Side-chain changes in a nanobody against a PIN domain nuclease

The site on this PIN domain nuclease from Alphaproteobacteria posed a mixed chemical problem. Acidic side chains and an arginine lay among nonpolar groups on helices, strands and loops, so a binder had to cover hydrophobic surface while accommodating charges. All structures and binding outcomes described here were computed, not measured.

The target sequence, possibly one domain of the protein, was: MAYLLDTNAILFGLIMPDKIKPSIRALIRDPANRVCASVASIYEINFKVALGKLWLPVDFDITAHLVQADTELLSINPFHAAAASRLPLINRDPWDRLIAAQALNERLTLISSDKAIQALGVKTLW

The starting nanobody, numbered sequentially rather than by an antibody scheme, was: DVQLQASGGGSVQAGGSLRLSCVASQNGIFSYRAGWYRQVPGSQRERVALIHNSRIVYAGSVEGRFTISRDNAKNSIYLQMNNLKPEDSAVYYCRATRGAVYWGQGTQVTVSS

Predicted starting complex, target first:
């Protein structure tokens, strides 16, 4: 099975694992599953830390932690970027739209508790 | 379909060495994300070593004793296992991720004391 973590699922998995249901945590940790994270989420997290809107320990390397957790990092290609513009305009968050477009184009189930992302028409699990 | 073929397992005494090989049936399969996993009966597969782009990660139990390498020209990855211990006995699987997850069939490593 193949999954894409949204930004909050990444943060919960790395620093607040008890916020994730045991069944979802088991899916993320199963080596038979493909678990992915978007570089859009990497940018969003690092940018919020740089702005002082999100706190992480000094020298916290989000990319290194994801690789160590066996999470695959997905690049954004031109098709992902273009497809994001065609999603329903009910959700206008550029990061959510990019992540949803990647999940659709790459046929990934999005791990997200965010109802606004579900409104973008992507298959979700939480 | 992509096929991964693992080989190089066998029986050795503690302190010995083995080198595992895994060859892919298509070019570029190991170029992004490739690794070695092992499984003891009754347990889940555990990651032993990973190459992700230029980063290499080892399980703490094998760090300093095992070395993963990649040869993209031969569509292969390797695991050099030195100073083997009985606790290293397992079936070893290679894994690659390129759009999908691919697994080798496994190769048995048995380390006797």
């Amino acid at each position: 099975m193949a999954y894409l973590l949204d930004t909050n699922a990444i943060l919960f998995g790395l620093i607040m694992p008890d916020k994730i249901k045991p069944s979802i945590r088991a899916l993320i940790r199963d080596p038979a599953n493909r678990v992915c994270a978007s570089v859009a989420s990497i940018y969003e997290i690092n940018f919020k830390v740089a702005l002082g809107k999100l706190w992480l320990p000094v020298d916290f390397d989000i990319t290194a932690h994801l690789v160590q957790a066996d999470t695959e990092l997905l690049s954004i290609n031109p098709f992902h970027a273009a497809a994001a513009s065609r999603l329903p305009l009910i959700n206008r968050d550029p990061w959510d739209r990019l992540i949803a477009a990647q999940a659709l184009n790459e046929r990934l189930t999005l791990i997200s508790s965010d109802k606004a992302i579900q409104a973008l028409g992507v298959k979700t699990l939480w | 379909d992509v096929q991964l073929q693992a080989s190089g397992g066998g029986s050795v005494q503690a302190g010995g060495s083995l080198r595992l090989s895994c060859v892919a049936s298509q070019n570029g399969i190991f170029s992004y994300r490739a690794g070695w996993y092992r499984q003891v009966p009754g347990s889940q597969r555990e990651r032993v070593a990973l190459i992700h782009n230029s980063r290499i990660v080892y399980a703490g139990s094998v760090e300093g004793r095992f070395t993963i390498s990649r040869d993209n020209a031969k569509n292969s990855i390797y695991l050099q296992m030195n100073n083997l211990k009985p606790e290293d006995s397992a079936v070893y699987y290679c894994r690659a991720t390129r759009g999908a997850v691919y697994w080798g069939q496994g190769t048995q490593v048995t380390v006797s004391s």

In the starting model, the binder's R33, R47 and R95 all formed salt bridges with target D70. Its Y32 and H52 lay against target E72 and L73, its CDR3 met target R34, and its framework residues Y37 and W103 covered target P31. This design was the initial lead, and each variant was built on and compared with the current lead. Every change below refers to a binder residue.

The variant R33→F/S54→D scored below the lead. In CDR1, R33 had formed a salt bridge and a backbone hydrogen bond with target D70, neither of which a phenyl ring can supply. S54 in CDR2 had no steady contact. The variant could not be placed confidently, and the two effects could not be separated.

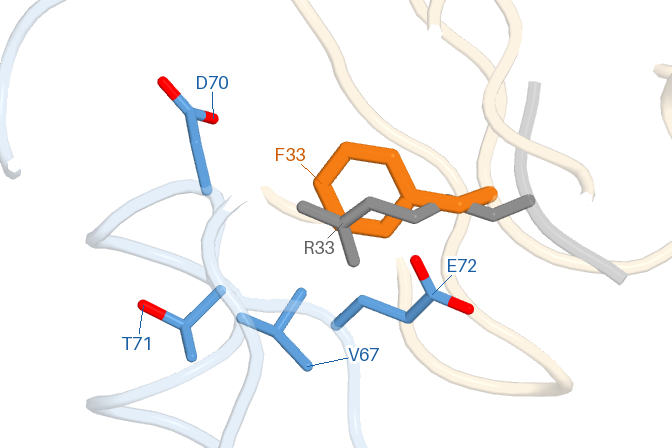
R33→F near target D70 and E72, with the old side chain gray, the new one orange and target residues blue. Each close-up shows one of several predicted models, with close polar atoms joined by dashes; only those that persist from model to model count as bonds in the text.

With Y32→M/R55→N, predicted affinity decreased. Y32 in CDR1 had packed against target E72 and hydrogen-bonded to the L73 backbone, while R55 in CDR2 had paired with target D61 and touched A64. An aromatic ring and a charge were removed together, and no reliable pose showed which mattered.

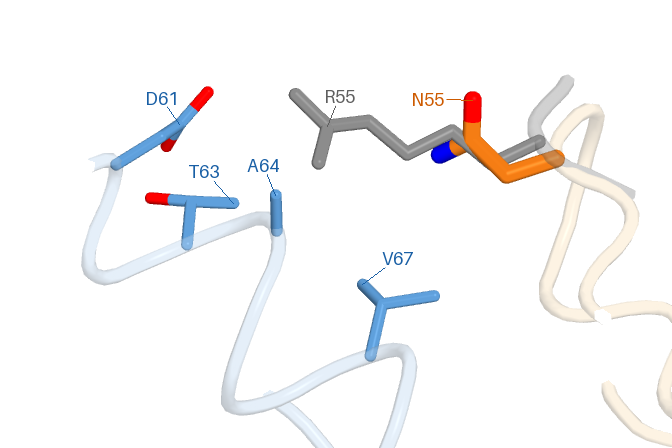
R55→N with target D61, T63, A64 and V67.

R33→F alone was predicted to impair binding. The pose was uncertain, but the result suggested that the starting design relied on the arginine's polar bonds to target D70.

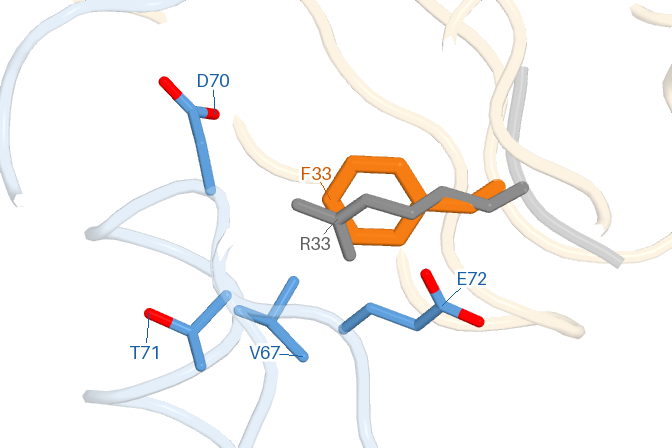
R33→F with target V67, D70, T71 and E72.

The modelled interface deteriorated sharply with Y32→G/R95→S. Glycine removed the ring lying on target E72, and serine in CDR3 could not replace the salt bridge from R95 to target D70. Either loss could have contributed, and the variant had no dependable placement.

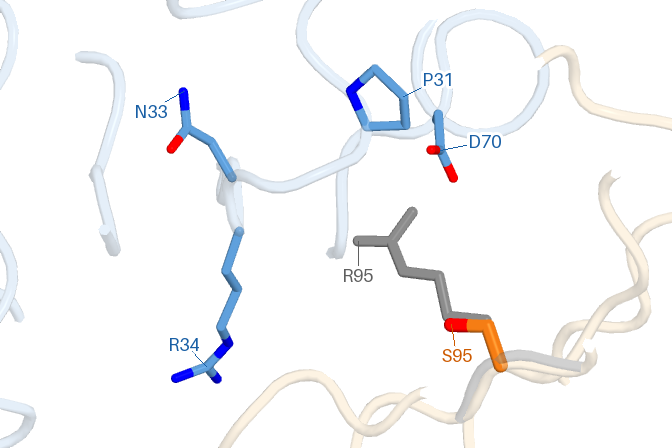
R95→S with target P31, N33, R34 and D70, the variant laid onto the earlier design's pose.

For Y32→H/G99→A, the modelled interaction got weaker. Histidine offered target E72 a smaller ring, and alanine may have constrained CDR3 where the G99 backbone had hydrogen-bonded to target R34. Both explanations remained tentative without a trustworthy pose.

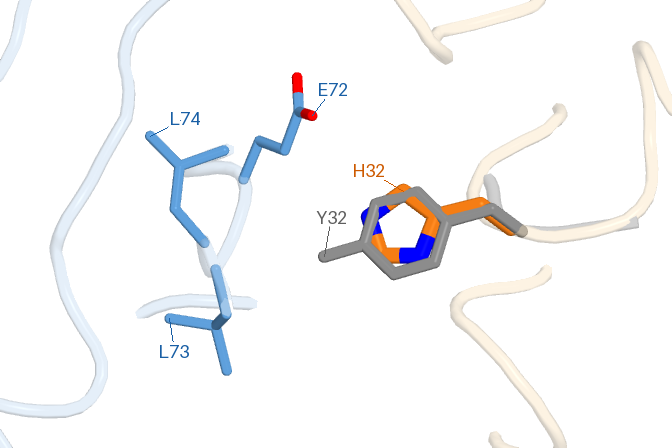
Y32→H with target E72, L73 and L74, the variant laid onto the earlier design's pose.

R33→F/R55→Y increased predicted affinity. F33 kept the packing against target D70 and E72 without the arginine's polar bonds. Y55 gave up the salt bridge to target D61 but spread across T63, A64 and V67, a helical patch whose methyl groups could suit a broad ring. Elsewhere, binder Y32 gained a hydrogen bond to target E72, H52 gained one to the L73 backbone, and Y37 packed against D70, while R47 lost its bond to the V67 backbone. Since F33 alone had been unfavorable, the tyrosine appeared to make the difference, possibly in cooperation with it. Both changes entered the lead.

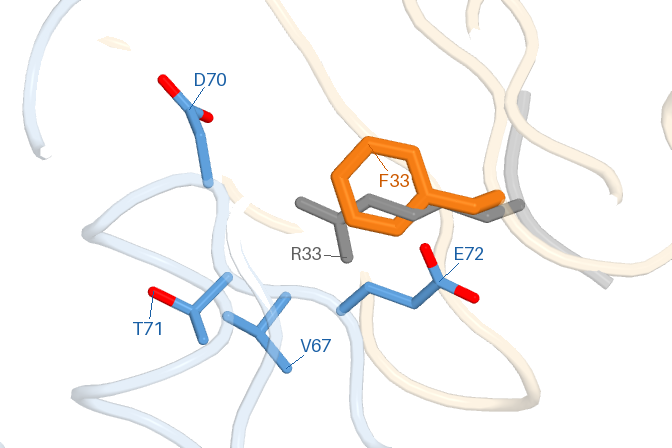
R33→F beside target V67, D70, T71 and E72.

With T97→V in CDR3, the modelled interface improved. Both side chains packed against target R34, and binder R95 now also touched target P31. Valine has nearly the shape of threonine with a methyl in place of the hydroxyl, which probably suited the nonpolar stem of the target arginine. V97 was carried forward.

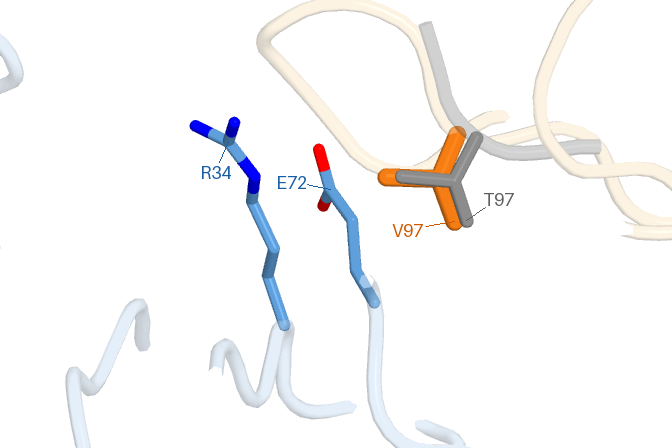
T97→V with target R34 and E72.

Y55→L decreased predicted affinity. Leucine still reached target T63 and V67 but missed A64. Binder F33 picked up target T71, while binder R47 lost its salt bridge to D70. Hydrophobicity alone therefore seemed insufficient at position 55, where tyrosine covered more of the helix.

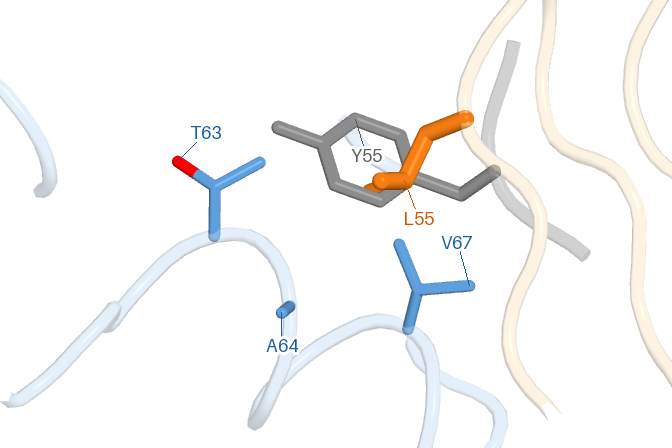
Y55→L with target T63, A64 and V67.

The variant N53→L scored above the current lead. The CDR2 asparagine had made no steady contact, whereas leucine packed against target L73. Burying nonpolar surface between the two leucines was the likely benefit, and L53 was kept.

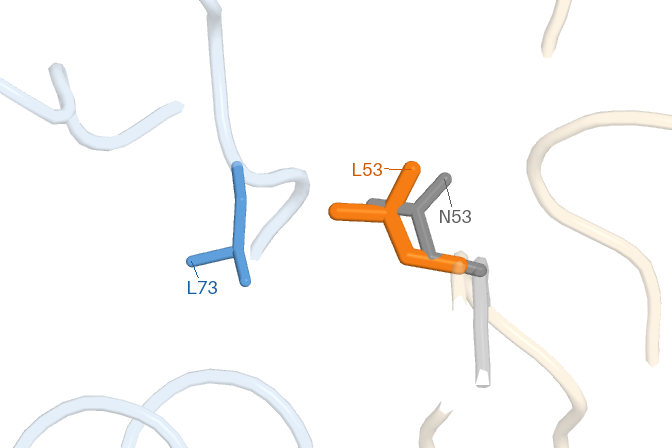
N53→L with target L73.

Y32→N/H52→I was predicted to impair binding severely. Both rings had packed against target E72 and hydrogen-bonded to the L73 backbone, with Y32 also bonding to E72 and H52 also touching V67 and L73. Asparagine has less reach than tyrosine, and the isoleucine side chain cannot hydrogen-bond. No convincing pose emerged to divide the loss between them.

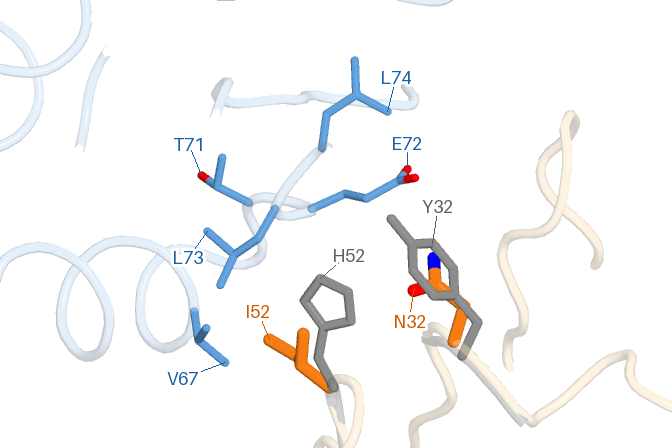
H52→I and Y32→N with target V67, E72 and L73, the variant laid onto the earlier design's pose.

Predicted affinity decreased steeply with F33→R/Y55→I. The lead's rings had rested on target D70 and E72 and on the T63, A64 and V67 patch, respectively. Restoring a positive charge at 33 did not rescue a design with a smaller, branched residue at 55, although the uncertain pose left their individual effects unknown.

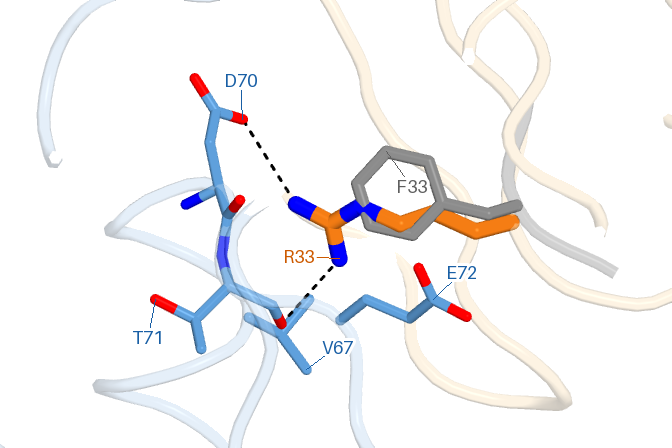
F33→R with target V67, D70, T71 and E72.

R98→F in CDR3 scored far below the current lead. Neither side chain touched the target steadily, so the contacts did not explain the drop. An effect on loop shape or overall charge was possible.

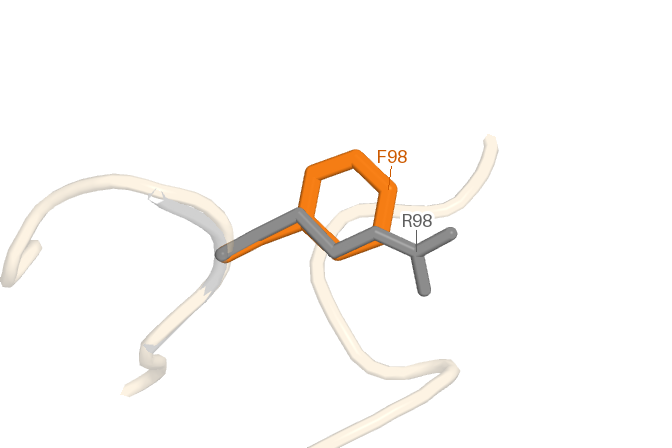
R98→F, with no target residue close enough to be drawn.

S54→D left predicted affinity about the same. Neither serine nor aspartate made a steady contact, consistent with a tolerant position and with R33→F accounting for the earlier loss when the two were combined. The lead kept S54.

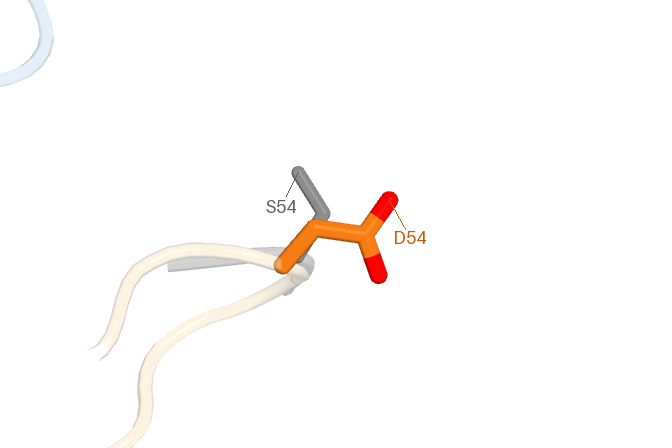
S54→D, with no target residue near enough to appear.

The modelled interaction got much weaker with Y55→R. Arginine restored the salt bridge to target D61 and still touched T63, A64 and V67, while binder R47 lost its packing against D70. These contacts did not readily account for so large a drop; a rigid ring may have fitted the helix better than a flexible, charged chain. This single reversal showed that the lead depended on Y55 in the predictions.

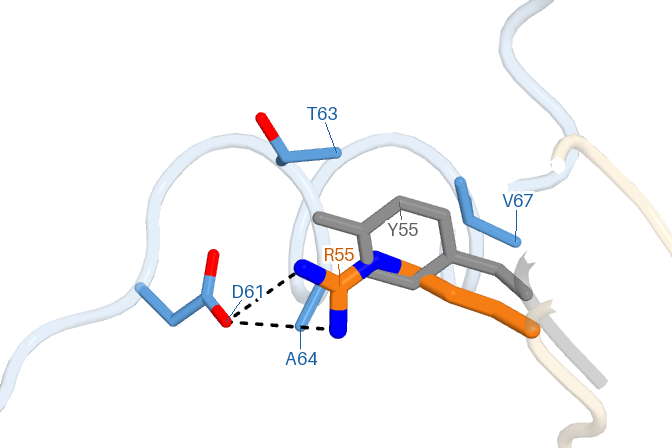
Y55→R with target D61, T63, A64 and V67.

With F33→L/Y55→F, the modelled interface deteriorated greatly. Position 33 lost the flat ring that had lain on target D70 and E72, and position 55 lost only its hydroxyl over the target helix. The binding geometry was unresolved, so this did not establish that the hydroxyl itself was needed.

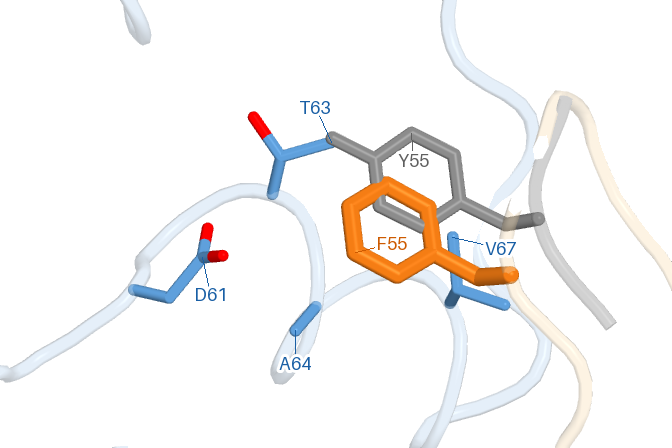
Y55→F with target D61, T63, A64 and V67.

F30→L in CDR1 was predicted to improve binding. Neither residue made a steady target contact, leaving the gain without a direct explanation. The smaller side chain may have helped the loop that carries Y32 and F33 to settle. L30 joined the lead.

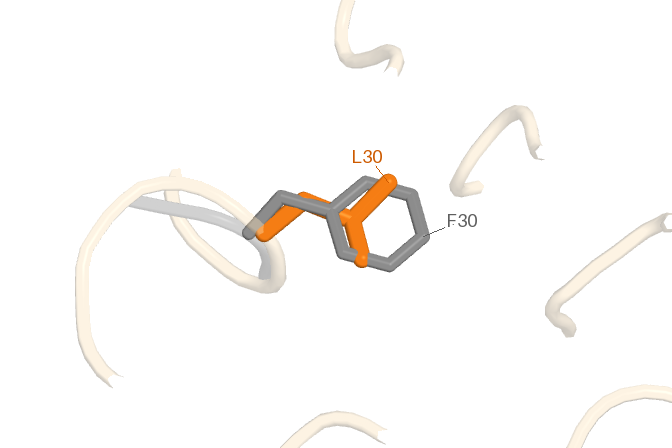
F30→L, with no target residue within drawing range.

For V97→K, predicted affinity decreased. Lysine left target R34 and formed a salt bridge and a backbone hydrogen bond with target D70. Binder R95 also paired with D70 and left P31, and binder L50 gained packing on D70, but binder R47 lost both its packing and its salt bridge there. The added charge seemed to rearrange the partners of D70 at the expense of useful packing, and V97 stayed.

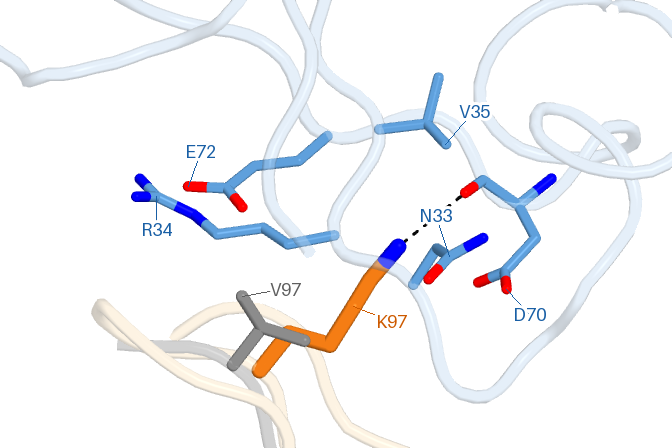
V97→K with target N33, R34, V35, D70 and E72.

The best design overall carried F30→L/R33→F/N53→L/R55→Y/T97→V. It scored far above the starting nanobody, and its interface was predicted with confidence.

Its sequence was: DVQLQASGGGSVQAGGSLRLSCVASQNGILSYFAGWYRQVPGSQRERVALIHLSYIVYAGSVEGRFTISRDNAKNSIYLQMNNLKPEDSAVYYCRAVRGAVYWGQGTQVTVSS

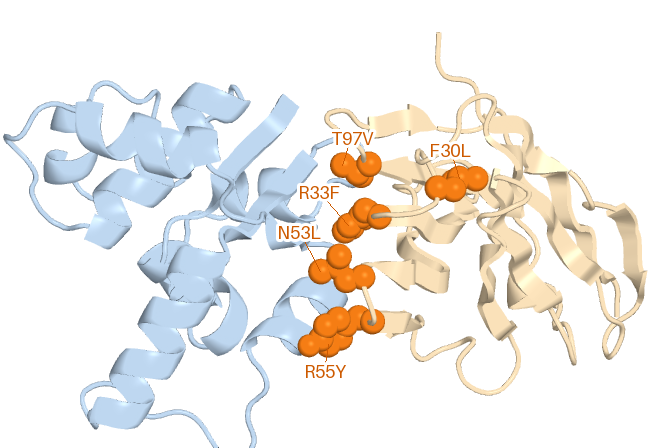
The final complex, with the target pale blue, the binder pale orange and side chains that differ from the start as orange spheres.

The predictions favored broad packing around a polar core at target D70, which was served by a salt bridge from binder R47 and a hydrogen bond from Y37. On the target helix, they favored tyrosine at binder position 55 over leucine or arginine, with binder L50 and V57 also covering V67. Along target D70 to L73, they favored phenylalanine at 33 when accompanied by Y55, and a nonpolar leucine at 53. Binder Y32 and H52 supplied both ring packing and hydrogen bonds there, although they were only ever replaced alongside other changes.

At target R34, the models preferred a compact, nonpolar valine at binder position 97, supported by V101 and the G99 backbone, while binder Y37, R95 and W103 covered target P31. Away from direct contact, they favored leucine over phenylalanine at 30 and arginine over phenylalanine at 98, and tolerated serine or aspartate at 54. They argued against shrinking the interface rings, and against trading nonpolar packing at 55 or 97 for a salt bridge to target D61 or D70.